# Shaping a minibinder against a hemerythrin domain-containing protein

An arginine stood in the middle of the binding site, one of several clustered along a helix, with acidic residues close by. It belonged to the target, a hemerythrin domain-containing protein from Sinimarinibacterium flocculans, and facing it was a helical minibinder of 88 residues. All structures and effects described here come from structure prediction and may not reflect real binding.

Target sequence: MPADDSKPQDAVDAIDLLMQDHRTVESLFEEFSATDDKRKQRRIAHRICAELHVHAQIEEKILYPEAKAEVDEATGMINEGIVEHEAIKRLVREIPKLSATDEFFEPKLKVLKEFVEHHVKEEESETFPRLRDSGLDLRDVGERLAERKRRLAARAGLD

Starting binder sequence: SDEDLEIVRAAVRALLRQFAAAVSAVEHEHRHHGSDPDDDRKKIKAEYDKINGAFAELFRKFADNPKAQKNLQVGINEMTSFYEEFLQ

A model of the two together, with the target as the first chain:
């Protein structure tokens, strides 16, 4: 049952993978705030939206359904997260359609950042610890998340 | 039983890995050798149908275990979403 101990660093679990996505998006929001160059802002905003799209997809298609089936205590906070995803996904769809000089471009990025920060805080402080304390096979879930993420990221141009 | 549920969990994991490996192999061949997209879709459909057959057998074998049924349903839904994404 245990993984081969000769390769300990191949065992990235689901939560480690997802928290790394959170750090990536946080870094991209910092890069966005650090520049006034509209062309650069547009490229960063498109990348933020693509990263969030892929991240939400793998959570909704793989992690959340399995967690709800296996961890009854997590269902309420997962359902709240799904509703938060819907608000985030609306902005993720809208922002790439805007010119970087559109008067709503920066306000939408600001609101998106606030929604993402709230969602990340809830996941990392409540949802993820509950899943780590569960019987969920986080290594197996993590392998499936990584594979789906690789495929979806390639489609979204996140090479 | 709890033993039955663990058998189902292991089977679902194996089936999901089998499908993901099939998709990955077809996509690798296309990137490196330019395979025909229609042939790729036929290969993945054949694999999808084979694995659906395996899920159907497990649904029948564990029909009286509600937790196993739930786990099987989550597994087949995950595979189907992957297949639908492949087709896009």
């Amino acid at each position: 049952m245990p993984a081969d101990d000769s390769k300990p660093q191949d065992a990235v679990d689901a939560i480690d993978l997802l928290m790394q996505d959170h750090r990536t998006v946080e870094s991209l929001f910092e890069e966005f705030s650090a520049t006034d160059d509209k062309r650069k802002q547009r490229r960063i905003a498109h990348r933020i939206c693509a990263e969030l799209h892929v991240h939400a997809q793998i959570e909704e298609k793989i992690l959340y359904p399995e967690a709800k089936a296996e961890v009854d205590e997590a269902t309420g906070m997962i359902n709240e997260g799904i509703v938060e995803h819907e608000a985030i996904k609306r902005l993720v769809r809208e922002i790439p359609k805007l010119s970087a000089t559109d008067e709503f471009f920066e306000p939408k990025l600001k609101v998106l950042k606030e929604f993402v920060e709230h969602h990340v805080k809830e996941e990392e402080s409540e949802t993820f610890p509950r899943l780590r304390d569960s019987g969920l096979d986080l290594r197996d879930v993590g392998e499936r998340l990584a594979e789906r993420k690789r495929r979806l990221a390639a489609r979204a141009g996140l090479d | 039983s709890d033993e039955d549920l663990e058998i189902v969990r292991a089977a679902v994991r194996a089936l999901l890995r089998q499908f993901a490996a099939a998709v990955s192999a077809v996509e690798h061949e296309h990137r490196h050798h330019g395979s025909d997209p229609d042939d790729d879709r036929k290969k993945i459909k054949a694999e999808y149908d084979k694995i659906n057959g395996a899920f159907a057998e497990l649904f029948r074998k564990f029909a009286d275990n509600p937790k196993a049924q739930k786990n099987l349903q989550v597994g087949i839904n995950e595979m189907t979403s992957f297949y639908e994404e492949f087709l896009q």

That arginine was R148, which the binder's third helix touched through E78, S81, F82 and E85. The binder's first helix reached the target's E70, D140, E143, R144 and R151. Every substitution was made in the binder, on the running best, which at first was the starting design.

## F82->L/E85->Q

On this prediction, F82->L/E85->Q would make binding much weaker. In helix 3, F82 had rested against the target's R148 and R151, while E85 formed salt bridges with both. Glutamine cannot supply that negative charge, but the mutant had no reliable pose from which to trace the loss to either substitution.

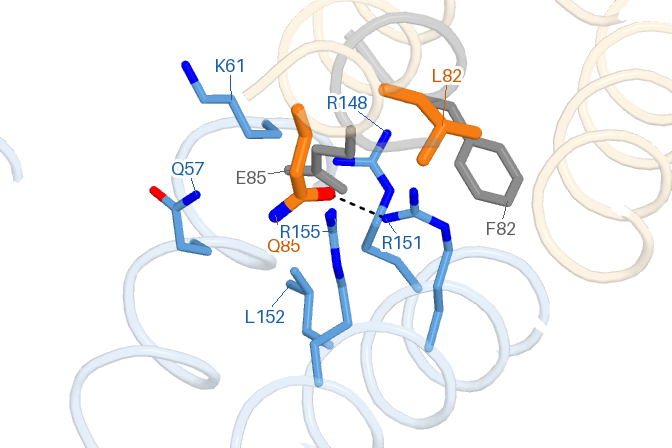
F82->L/E85->Q near the target's R148, R151, L152 and R155, with old side chains gray, new ones orange and target residues blue. Dashes in these pictures mark polar contacts in a single prediction; the discussion ignores those that don't recur across predictions.

## E78->N/F82->L

With E78->N/F82->L, predicted binding was greatly diminished. E78, in helix 3, had packed on the target's I62 and formed a salt bridge with R144 and a backbone hydrogen bond to R148. The shorter, neutral asparagine only grazed these residues. L82 still lay against the target's R148 and R151, which suggested that position 78 was the greater problem.

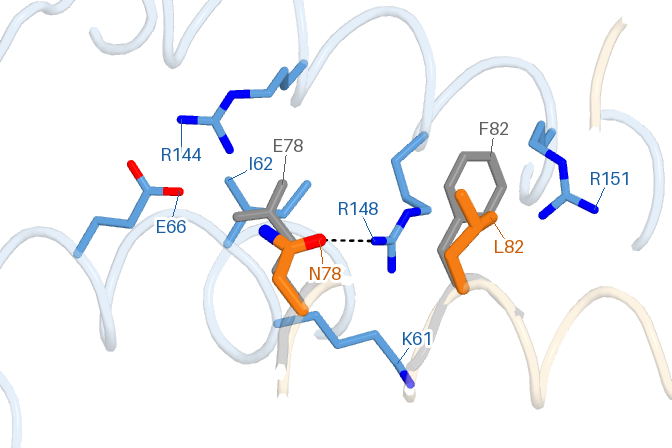
E78->N/F82->L beside the target's I62, R144, R148 and R151.

## E78->V/F82->E

Of the running best and the E78->V/F82->E mutant, the better predicted binder was the running best, by far. Valine removed the charge that had paired with the target's R144. A glutamate at 82 might have suited the nearby arginines, but no trustworthy pose emerged to show such a pairing.

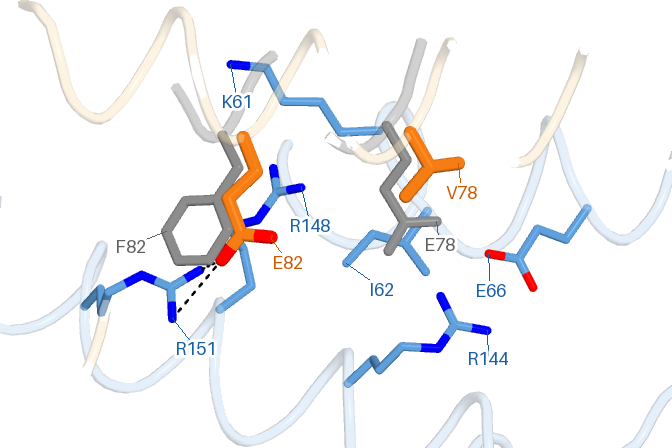
E78->V/F82->E beside the target's I62, R144, R148 and R151.

## E85->Q/F86->Y

According to the structural model, E85->Q/F86->Y sharply decreased binding. F86, in helix 3, had only brushed the target's R151 and R155, whereas E85 had held two salt bridges. Both mutants containing Q85 had now fared poorly, but each carried a second substitution, and neither could be placed on the target with confidence.

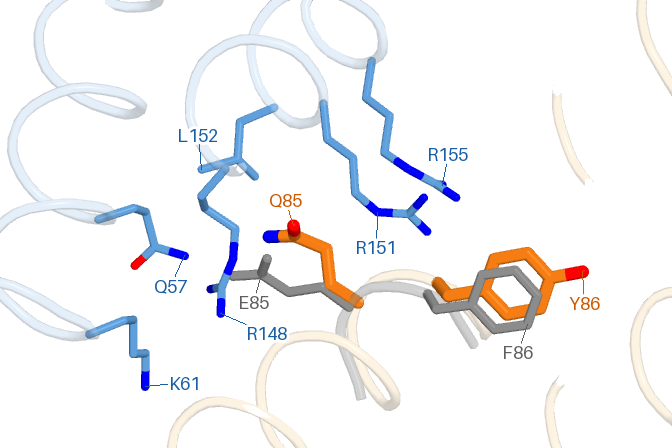
E85->Q/F86->Y near the target's R148, R151, L152 and R155.

## E78->N/S81->Y

Computed scoring placed E78->N/S81->Y far below the running best. Besides removing the acid at 78, it replaced a small serine, hydrogen-bonded to the target's R148, with a bulky ring. Crowding was plausible, though the pose was too uncertain to confirm it.

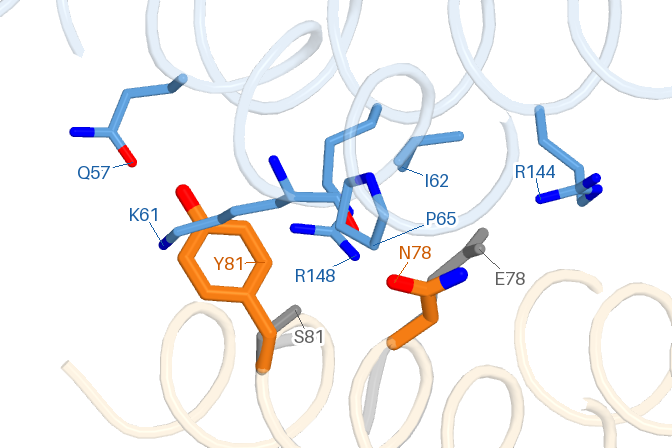
E78->N/S81->Y laid onto the earlier design's pose, near the target's K61, I62, R144 and R148.

## R13->M/F86->M

The R13->M/F86->M mutant's affinity was estimated to be much lower than that of the running best. In helix 1, M13 packed on the target's D140 as arginine had, and M86 lost only glancing contacts. Removing a positive charge beside an acidic patch may have mattered, but the contacts did not explain so large a drop.

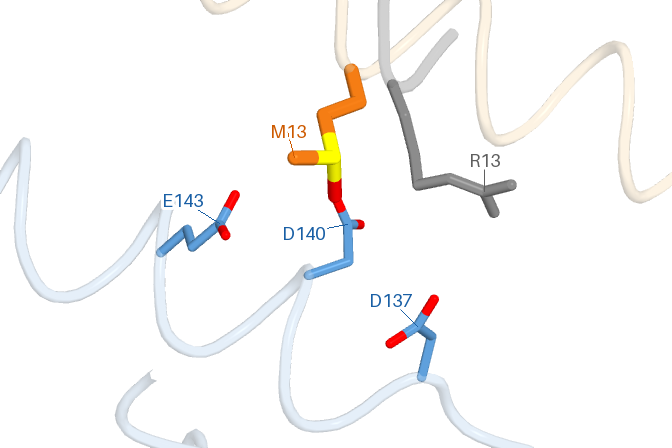
R13->M beside the target's D137, D140 and E143.

## E27->D/E78->Q

E27->D/E78->Q was predicted to make binding much weaker. In helix 1, D27 kept the salt bridge to the target's R151 but no longer packed against it. Q78 avoided the like-charge contact with the target's E66 and hydrogen-bonded to both E66 and R144, while the binder's R13 gained a salt bridge to the target's D137. These gains apparently could not offset the lost packing, the lost charge pair with R144 and the lost backbone bond to R148.

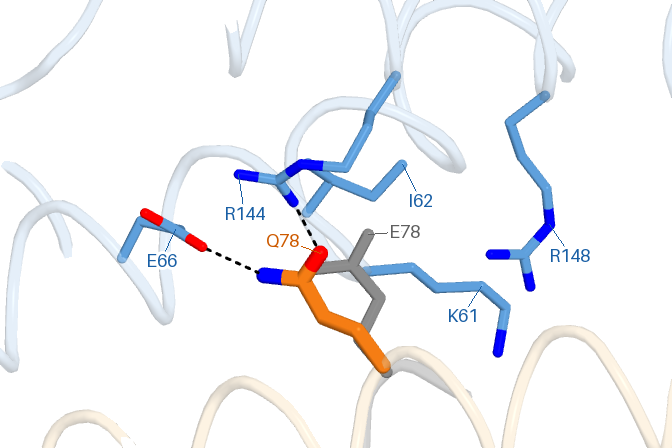
E78->Q among the target's I62, E66, R144 and R148.

## L16->K/F82->Q

Modelled binding was greatly diminished by L16->K/F82->Q. L16, in helix 1, had packed on the target's R144. Lysine kept that contact and reached the target's E66 for a salt bridge, but put a positive charge beside R144, a likely cost. Q82 packed on the target's R148 but no longer on R151, and a new hydrogen bond from the binder's S24 to the target's E147 did not rescue the mutant.

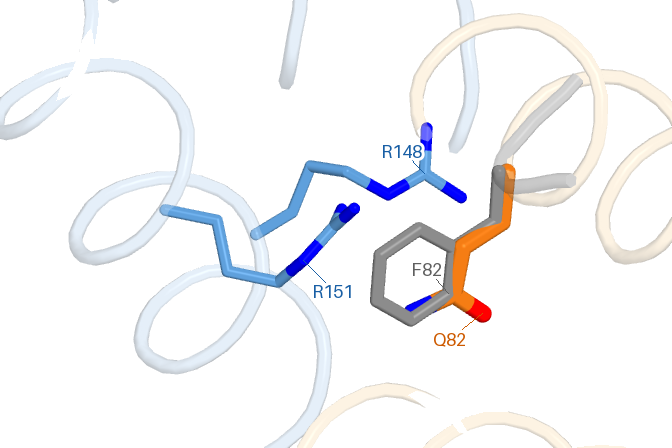
F82->Q beside the target's R148 and R151.

## F82->G

Between the running best and F82->G, the model favored the mutant. Glycine gave up the ring's packing on the target's R148 and R151 and scarcely touched either, so the contacts alone did not explain the gain. Glycine usually destabilizes a helix, but here it may have left room for the long arginine side chains, as leucine, glutamate and glutamine would not have. F82->G was carried forward.

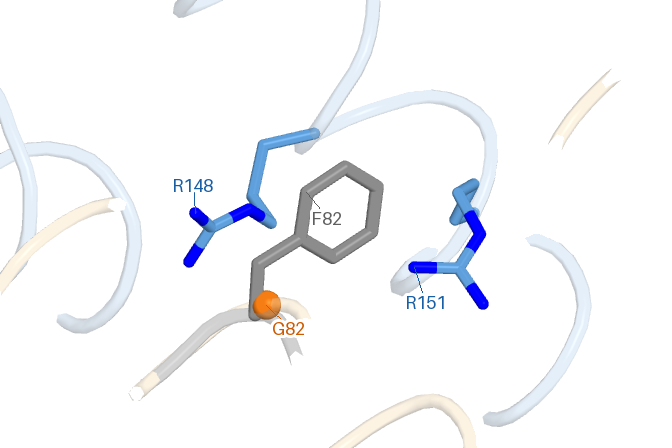
F82->G beside the target's R148 and R151.

## I76->T/E85->L

According to the model, I76->T/E85->L increased binding. Position 76, in helix 3, had no lasting target contact before or after. E85, which by now formed a salt bridge only with the target's R148, gave way to a leucine packed against R151, L152 and R155. The binder's G82 also gained a backbone hydrogen bond to R151.

Arginine has a hydrocarbon stem as well as a charged tip, so these target residues could plausibly offer leucine a nonpolar surface that would suit glutamine less well. Neither substitution was tested alone, and both were kept.

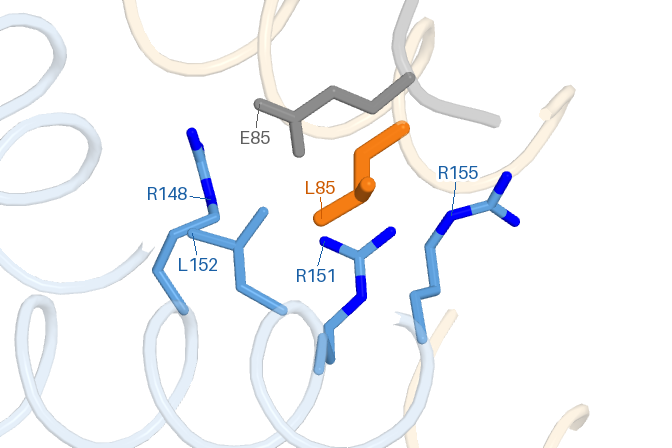
E85->L among the target's R148, R151, L152 and R155.

## R31->F/E78->D

In the computed ranking, R31->F/E78->D fell far below the running best. F31, in helix 1, removed a like-charge contact with the target's R150 but found no steady partner. D78 formed salt bridges with the target's R144 and R148, yet lost glutamate's packing on I62 and R144, and the pose shifted. Charge alone seemed insufficient at 78, although F31 may have shared the blame.

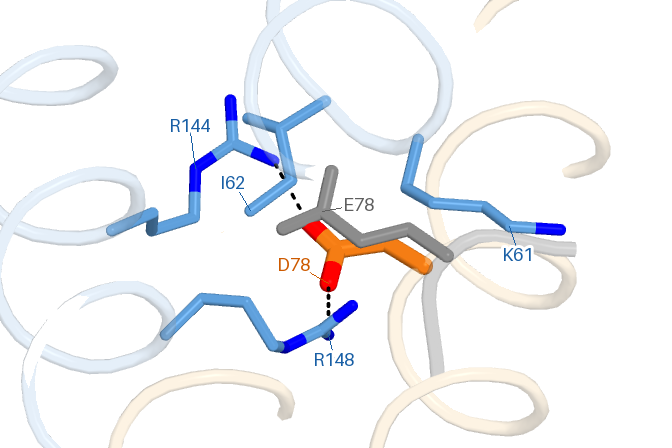
E78->D among the target's K61, I62, R144 and R148.

## E29->A/N71->K

The affinity of E29->A/N71->K was estimated to be higher than that of the running best. Position 29, in helix 1, made no stable target contact in either form. In helix 3, N71 had hydrogen-bonded to the target's E70, and the longer, positive lysine formed salt bridges with both E66 and E70. The binder's R13 also gained a salt bridge to the target's D137. Better charge matching was the likely reason, though the two substitutions were not separated, and both were carried forward.

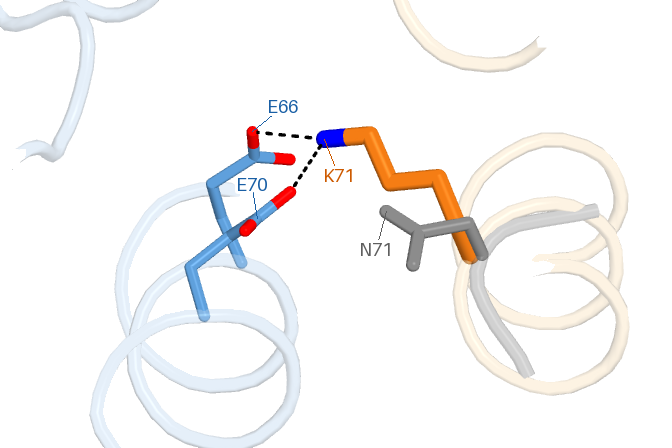
N71->K beside the target's E66 and E70.

## R13->T/E78->K

On this prediction, R13->T/E78->K would weaken binding greatly. Threonine removed the arginine that had paired with the target's D137 and packed on D140, while lysine reversed the charge facing R144. Either could have been costly, and the model found no dependable pose.

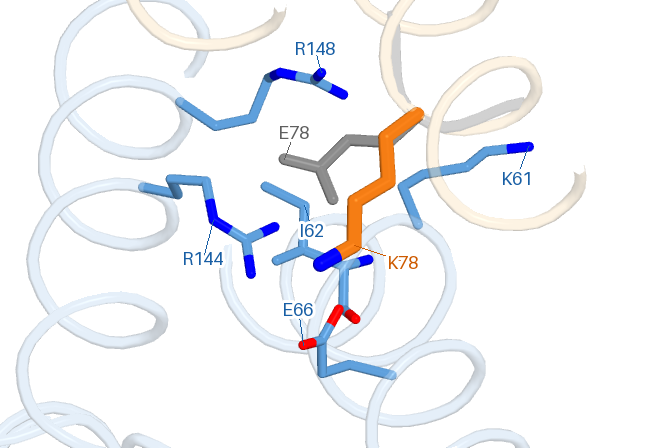
E78->K laid onto the earlier design's pose, near the target's I62, E66, R144 and R148.

## R9->E/E78->G

Expected binding was sharply diminished by R9->E/E78->G. R9, in helix 1, had formed a salt bridge with the target's E70, which a glutamate would tend to repel. Glycine removed the side chain that had met the target's I62 and R144. With the pose unresolved, these explanations remained inferences.

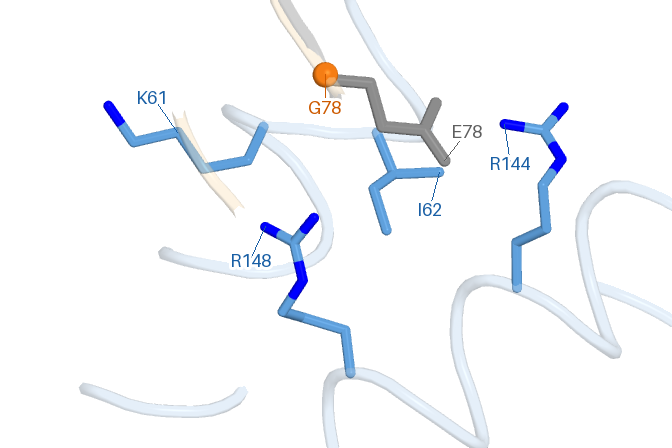
E78->G laid onto the earlier design's pose, near the target's I62, R144 and R148.

## L16->Y/L85->D

Of the running best and L16->Y/L85->D, the running best was the better predicted binder. Y16 packed on the target's R144 as leucine had. D85 formed salt bridges with the target's K61 and R148 and still touched L152, but lost the packing on R151 and R155. The binder's Q88 now packed on R155, while its E27 lost the salt bridge to R151 and lay near the target's like-charged E147. The new charge pairs apparently did not repay these losses.

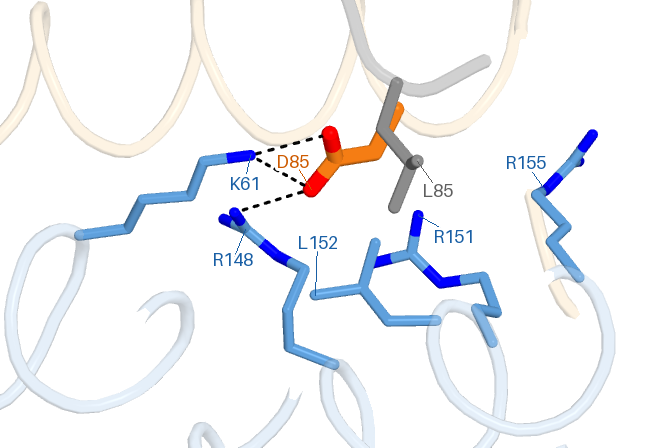
L85->D among the target's K61, R148, R151, L152 and R155.

## K70->Y/K71->Y

The structural model indicated that K70->Y/K71->Y strongly decreased binding. In helix 3, Y70 still packed on the target's A69 but lost lysine's hydrogen bond to the backbone of K68. Y71 packed on the target's A69 and E70 and hydrogen-bonded to E70, but gave up both salt bridges. Neutral rings seemed a poor exchange for lysines beside this acidic patch.

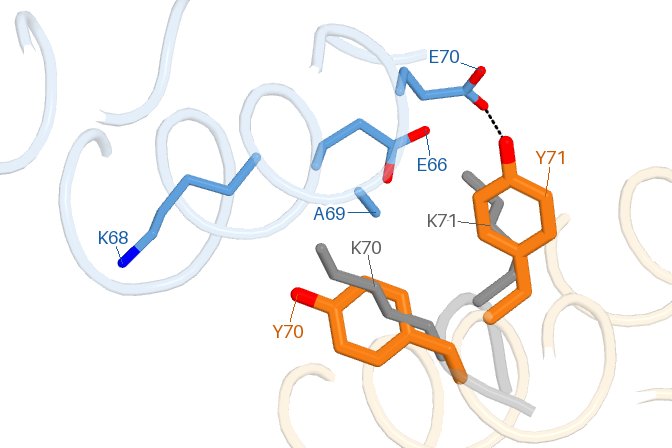
K70->Y/K71->Y beside the target's E66, K68, A69 and E70.

## The final design

The best design overall carried E29->A/N71->K/I76->T/F82->G/E85->L. Its predicted binding was far better than that of the starting design, and its interface was modelled with confidence.

Final binder sequence: SDEDLEIVRAAVRALLRQFAAAVSAVEHAHRHHGSDPDDDRKKIKAEYDKINGAFAELFRKFADNPKAQKKLQVGTNEMTSGYELFLQ

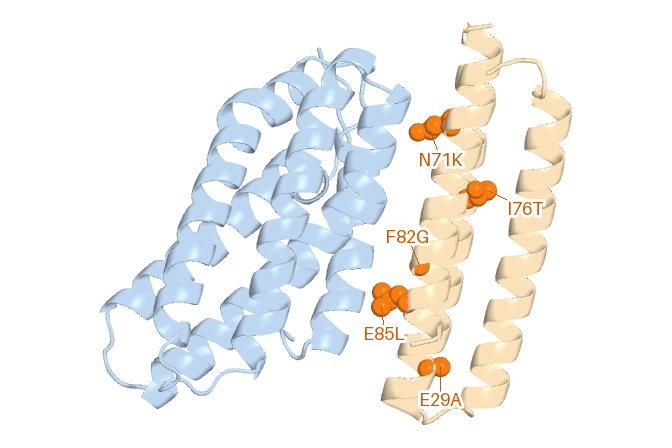
The whole final complex, with the target pale blue, the binder pale orange and the side chains that differ from the start as orange spheres.

## What the target wants from a binder

The predictions favored positive side chains opposite the target's acids: binder R9 against E70, R13 against D137 and D140, R17 against D140 and E143, and K71 against E66 and E70. The binder's K70 and V74 added packing on the target's A69 and P65.

Opposite the arginines, the favored chemistry was mixed. Glutamate at binder position 78 combined charge for the target's R144 with enough length to pack on I62. Every mutant that replaced it ranked far lower, although each also carried a second substitution. The binder's E27 paired with the target's R151, L16 packed on R144, and S81 hydrogen-bonded to R148. Position 82 did best as glycine, the only gain isolated to one substitution, and position 85 as a leucine against the target's R151, L152 and R155.

The predictions argued against shortening, neutralizing or reversing the binder's E78, removing its positive charges near the target's acids, placing lysine at 16, or keeping a large side chain at 82. They also discouraged giving up close packing merely to add a salt bridge.